Interviewer: The target is a bacterial GIY-YIG nuclease family protein: MYIWVNMDKFEKEARKIISEISEVLGKEILSTSYRFEFLGIPHSAPKSLDNGKMAIYIFKYKDTYLKIGKVGAKSKARYTSQHYSPKSSISNLAKSILKDEVFSISHSITKENVGQWIKDNCQRINILIDEELGRLALSLIEAALHYKYNPKYEG

The starting minibinder is: MKRVSAESRARGRAISNRVFAVLAASGFGLSERRRRLLILPGQLSNAINDGDQAEFDRLYRALEEELR

Backbone model:
């Protein structure tokens, strides 16, 4: 018996956005300069961000994009653990979910379970990008994805 | 620790979305004005990440002028 996982159309659309940004910047962004990682349901938090990489991370629950964010090469917590824990002093996914009382109450989400709930119920997609492409490219890609998908929470 | 205010972050997202909406409506022609318009949201995002409120204010005003 085969279980076929349909290809996420997100990758096709995001590659088109990256191509359009390449045209605007007047430089080629090679397909070898970035890659997609699809962390299914359930998923584990990434253990680390490889040296020399930046990332865009996307959290999706069913048909709803919850959060789209970015991380530079020097900030590992936003890539690995921060979004699963309500303890941080800065905004993250877990805190945003808990503040959304309609969503959190209807899904029985609490401070004690929000981290595990995210892992058990949300897809996570990472776009790993060579640091050499620069912060401007990273920020433009993230901004275009925010426009395209209009995630529920601020990134 | 420097931070851009929560209101500024929300306004930054909104004006960035306005830029992309304008570019999507008129196509992605490579005029200097359009290149400058698309680059500004990226610079605004970097100012937010750096916690640089003064740079945010400067870039936000530039975006408002370009969208006028």
């Amino acid at each position: 018996m085969y279980i076929w996982v349909n290809m996420d159309k997100f990758e096709k659309e995001a590659r088109k956005i990256i191509s359009e940004i390449s045209e605007v910047l007047g430089k080629e962004i090679l397909s070898t300069s970035y890659r997609f990682e699809f962390l299914g349901i359930p998923h584990s938090a990434p253990k680390s961000l490889d040296n020399g990489k930046m990332a865009i991370y996307i959290f999706k629950y069913k048909d709803t994009y919850l959060k789209i964010g970015k991380v530079g090469a020097k900030s590992k917590a936003r890539y690995t653990s921060q979004h699963y824990s309500p303890k941080s002093s800065i905004s993250n996914l877990a805190k945003s979910i808990l503040k959304d009382e309609v969503f959190s109450i209807s899904h029985s989400i609490t401070k004690e379970n929000v981290g595990q709930w995210i892992k058990d119920n949300c897809q996570r997609i990472n776009i790993l990008i060579d640091e050499e492409l620069g912060r401007l490219a990273l920020s433009l890609i993230e901004a275009a994805l925010h426009y395209k998908y209009n995630p529920k929470y601020e990134g | 620790m420097k931070r851009v205010s929560a209101e500024s972050r929300a306004r930054g997202r909104a004006i960035s979305n306005r830029v992309f909406a304008v570019l999507a409506a008129s196509g992605f022609g490579l005029s200097e004005r359009r290149r400058r318009l698309l680059i500004l949201p990226g610079q605004l995002s970097n100012a937010i990440n750096d916690g640089d409120q003064a740079e945010f204010d400067r870039l936000y005003r530039a975006l408002e002028e370009e969208l006028r």

Designer: Every structure and binding outcome here comes from prediction rather than measurement.

Interviewer: If we swap in S45T, does the binder hold on any differently?

Designer: Yes, it is predicted to lose much of its hold. S45, on the binder's second helix, hydrogen-bonds to target K70, whereas the threonine variant has no reliable placement. Threonine keeps the hydroxyl, so its extra methyl may be the obstacle.

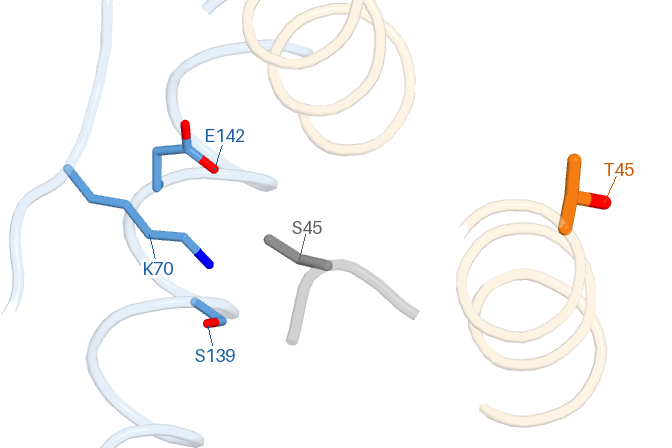
S45T near target K70, S139 and E142, with the old side chain gray, the new one orange and target residues blue. Each close-up shows one of several predicted models, with close polar atoms joined by dashes; some don't hold up in repeat predictions, and the text doesn't count them.

Interviewer: Explain what I39R does to binding.

Designer: It severely impairs predicted binding. The binder's I39 rests against target L136, and a charge probably suits that greasy spot poorly. No convincing complex emerges.

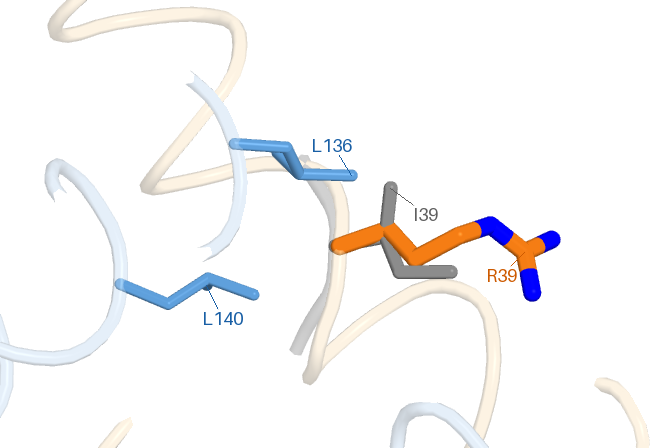
I39R beside target L136 and L140.

Interviewer: My colleague thinks A24E binds more poorly. Is that true?

Designer: No, it is predicted to bind more strongly. A24, on the binder's first helix, only grazes target Y147, while the longer glutamate lies against it and forms a hydrogen bond. This becomes the working design.

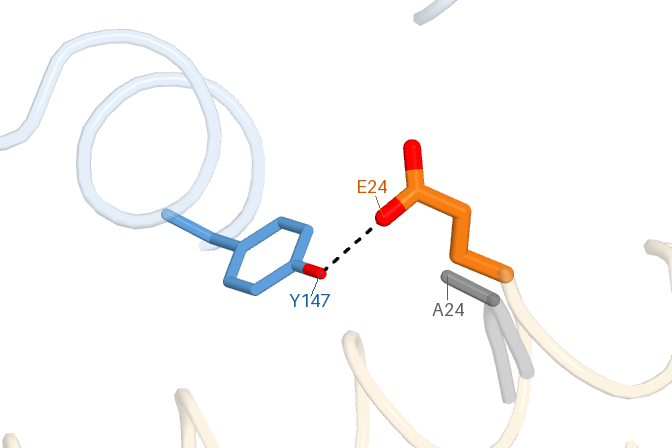
A24E beside target Y147.

Interviewer: Rate G42N: helps, hurts, or neutral?

Designer: It hurts badly in the prediction, leaving the binder's placement uncertain. G42, on its second helix, brushes target L136, S139 and L140, perhaps too closely to admit asparagine.

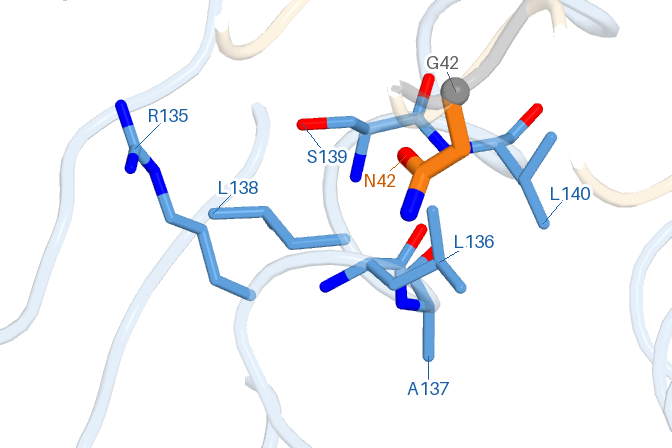
G42N near target L136, S139 and L140.

Interviewer: What happens to affinity with N46E?

Designer: Predicted affinity falls. The binder's N46 hydrogen-bonds to target R135 and S139. Glutamate leans on R135 and L136 and bonds to the L136 backbone, which apparently cannot make up for losing the original bonds.

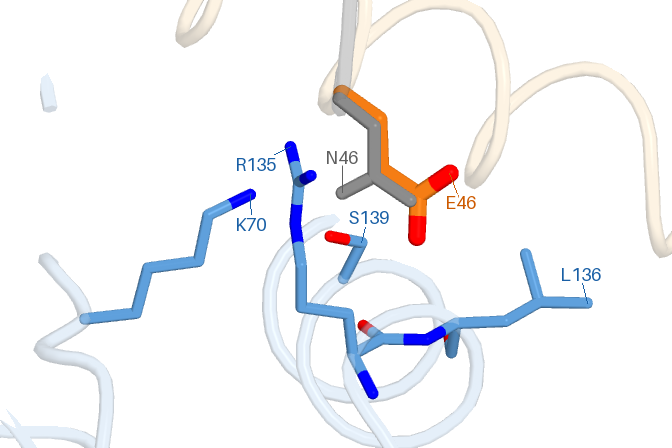
N46E near target R135, L136 and S139.

Interviewer: Is F20V a poorer binder than the working design?

Designer: Yes, far poorer as modelled, with no dependable fit. F20, on the binder's first helix, covers target A143, A144 and Y147. Valine is probably too small to span that nonpolar patch.

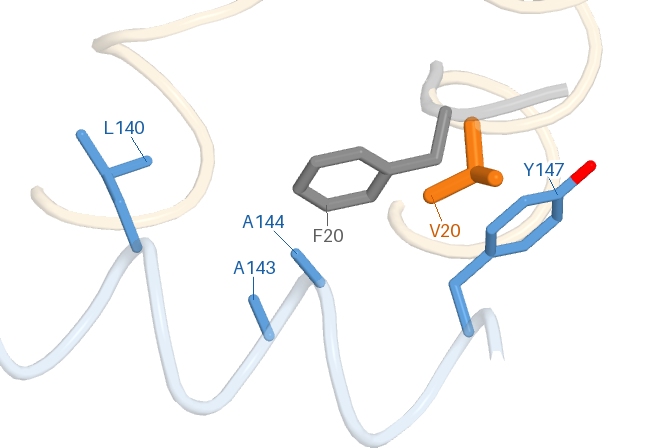
F20V facing target A143, A144 and Y147.

Interviewer: With N49I in this round, does the hold change?

Designer: Yes, the predicted hold weakens. The binder's N49 lightly touches target K70 and R135. Isoleucine presses against K70, but elsewhere binder R9 loses its salt bridge to target E154, and binder L38 loses contact with target L140. Those losses may outweigh the local gain.

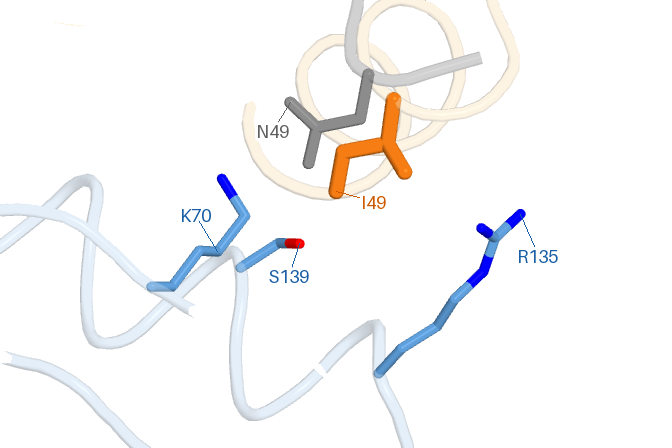
N49I near target K70 and R135.

Interviewer: What does N46R do to binding?

Designer: It greatly impairs computed binding, and no trustworthy arrangement appears. The binder's compact asparagine bonds to target R135 and S139, while arginine may crowd the site and repel R135. With glutamate also worse, a short, neutral amide seems preferred.

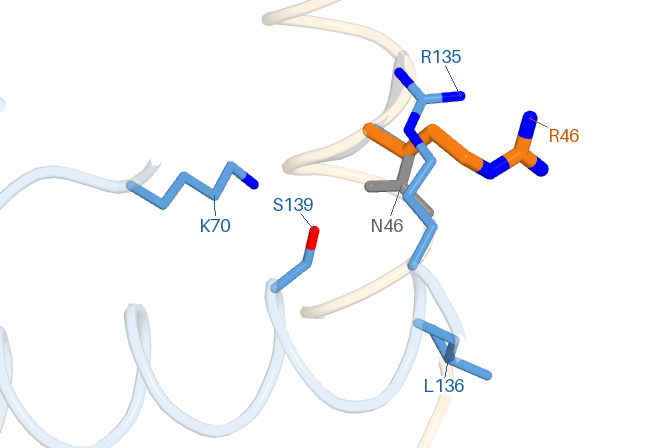
N46R near target R135 and S139.

Interviewer: Is my colleague right to suspect that R3G binds more poorly?

Designer: Yes, according to the prediction. Neither residue at this binder loop position keeps steady contact with the target. The salt bridge from binder R9 to target E154 disappears, though the contacts don't explain why.

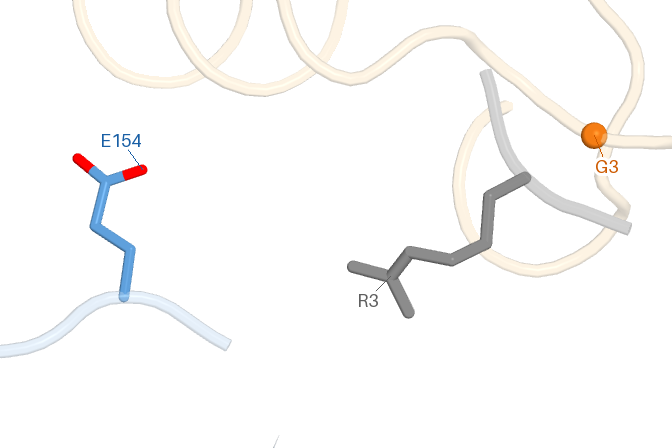
R3G shown with target E154.

Interviewer: Does L38Q help, hurt, or do neither?

Designer: It hurts predicted binding greatly. L38, on the binder's second helix, nestles against target V24 and L140. A polar amide likely sits poorly between those hydrophobic side chains, and the variant has no clear placement.

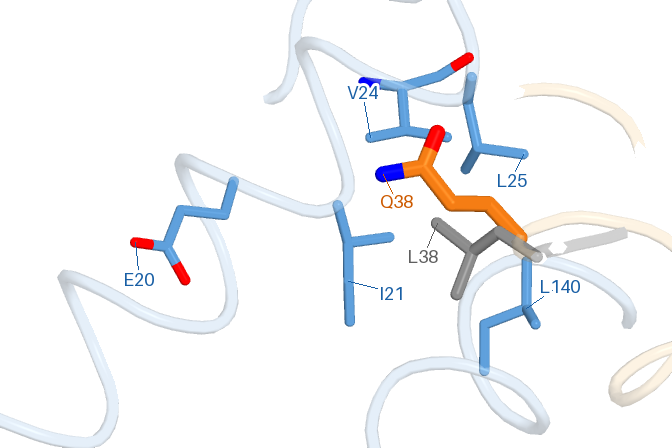
L38Q among target I21, V24, L25 and L140.

Interviewer: Where does affinity go with R13M?

Designer: Computed affinity falls sharply, and the complex becomes uncertain. R13, on the binder's first helix, only skims target H146, Y153 and E154, so its contacts hardly explain such a drop. Its positive charge near E154 may matter.

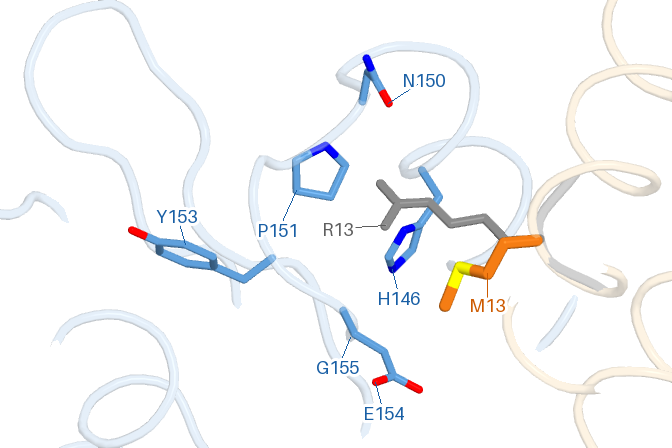
R13M near target H146, Y153 and E154.

Interviewer: Does N17W make a poorer binder?

Designer: Yes, a much poorer one is predicted. The binder's N17 lies against target Y147. Tryptophan yields no credible fit, perhaps because its double ring needs more room than that spot offers.

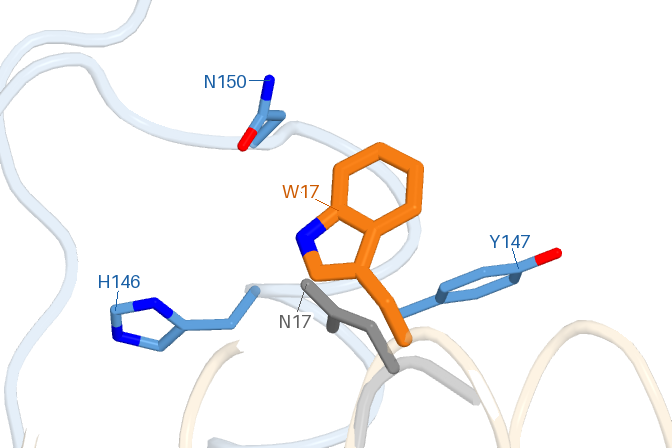
N17W near target H146, Y147 and N150.

Interviewer: If we swap in R9E, does the binder hold on differently?

Designer: Yes, its modelled hold is far weaker, with no reliable docking. R9, on its first helix, forms a salt bridge with target E154. Reversing the charge plausibly turns attraction into repulsion.

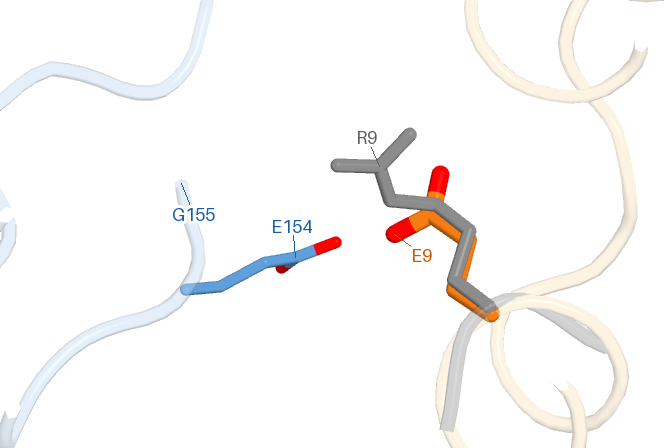
R9E near target E154 and G155.

Interviewer: Explain the effect of L30A.

Designer: It enhances predicted binding. L30, in a binder loop, rests on target E23, while alanine makes no lasting contact. Losing a contact doesn't explain a gain, although leucine may be an awkward neighbor for that charged residue. The working design now carries A24E+L30A.

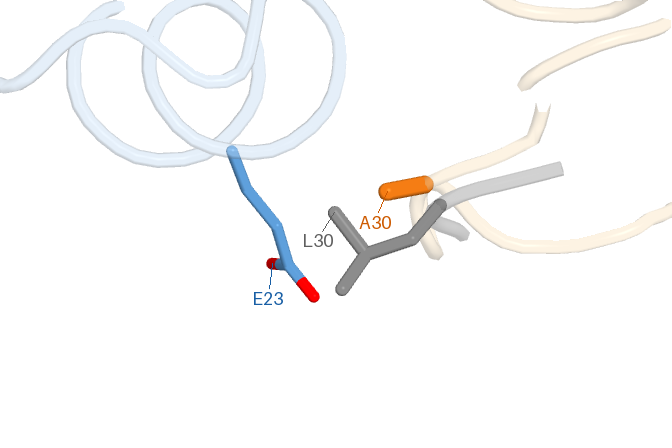
L30A shown with target E23.

Interviewer: My colleague expects D50W to bind more poorly. Do you agree?

Designer: Yes, the prediction is far worse. The binder's D50 forms a salt bridge with target R135. Bulky, uncharged tryptophan cannot supply that pairing, and the variant's position on the target is unresolved.

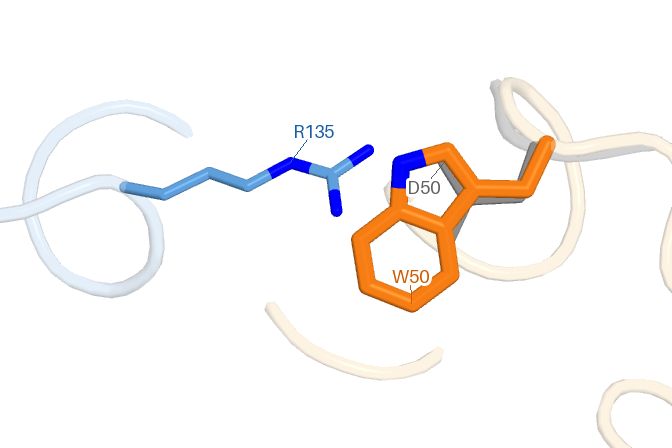
D50W beside target R135.

Interviewer: How would you rate G29R in this round?

Designer: It helps predicted binding. G29, in the binder's loop, has no persistent target contact, and arginine just brushes target V24. So light a touch explains little, though attraction to the target's acidic E23 is possible. The swap joins the working design.

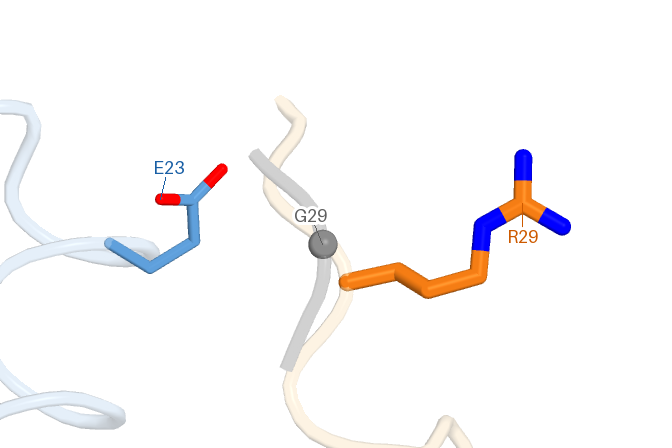
G29R shown with target E23.

Interviewer: What happens to affinity with G42Y?

Designer: Predicted affinity drops steeply, without a convincing bound structure. The binder's glycine grazes target L136, S139 and L140. Tyrosine and asparagine both fare badly there, which suggests a lack of space.

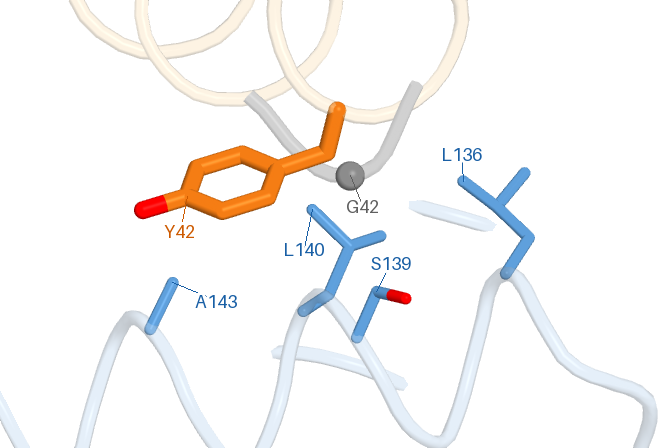
G42Y near target L136, S139, L140 and A143.

Interviewer: Which design comes out best overall?

Designer: A24E+L30A+G29R, which is predicted to bind far better than the start, with a confidently modelled interface: MKRVSAESRARGRAISNRVFAVLEASGFRASERRRRLLILPGQLSNAINDGDQAEFDRLYRALEEELR

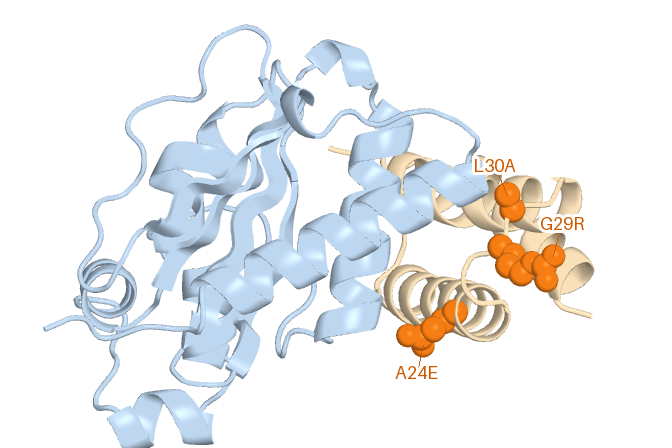
The whole final complex, with the target pale blue, the binder pale orange and the side chains changed by A24E+L30A+G29R as orange spheres.

Interviewer: So what does this target want from a binder?

Designer: The predictions favor two nonpolar contact patches edged by specific polar pairings. On the binder's first helix, an aromatic F20 covers target A143, A144 and Y147. Modestly sized N17 and A21 on the binder also meet that tyrosine, and binder E24 hydrogen-bonds to it. Arginine is favored at binder positions 9 and 13. In the final model R13 hydrogen-bonds to target H146, although R9's earlier salt bridge is no longer among the main contacts.

On the second helix, the predictions favor hydrophobic side chains at binder L38 and I39, which together meet target I21, V24, L25, L136 and L140. Nearby, binder R35 bonds to the backbone of target L25, and F28 in the binder's loop rests on target E20 and V24. Farther along the helix, short polar residues are preferred: binder S45 for target K70, binder N46 for target R135 and S139, and the binder's acidic D50 for that same arginine. In the binder's loop, arginine at 29 and alanine at 30 do better, for less clear reasons.

The predictions argue against adding bulk at binder positions 17, 42, 45 and 46, shrinking F20, making 38 or 39 polar, putting isoleucine at 49, or giving up the charges at 3, 9, 13 and 50.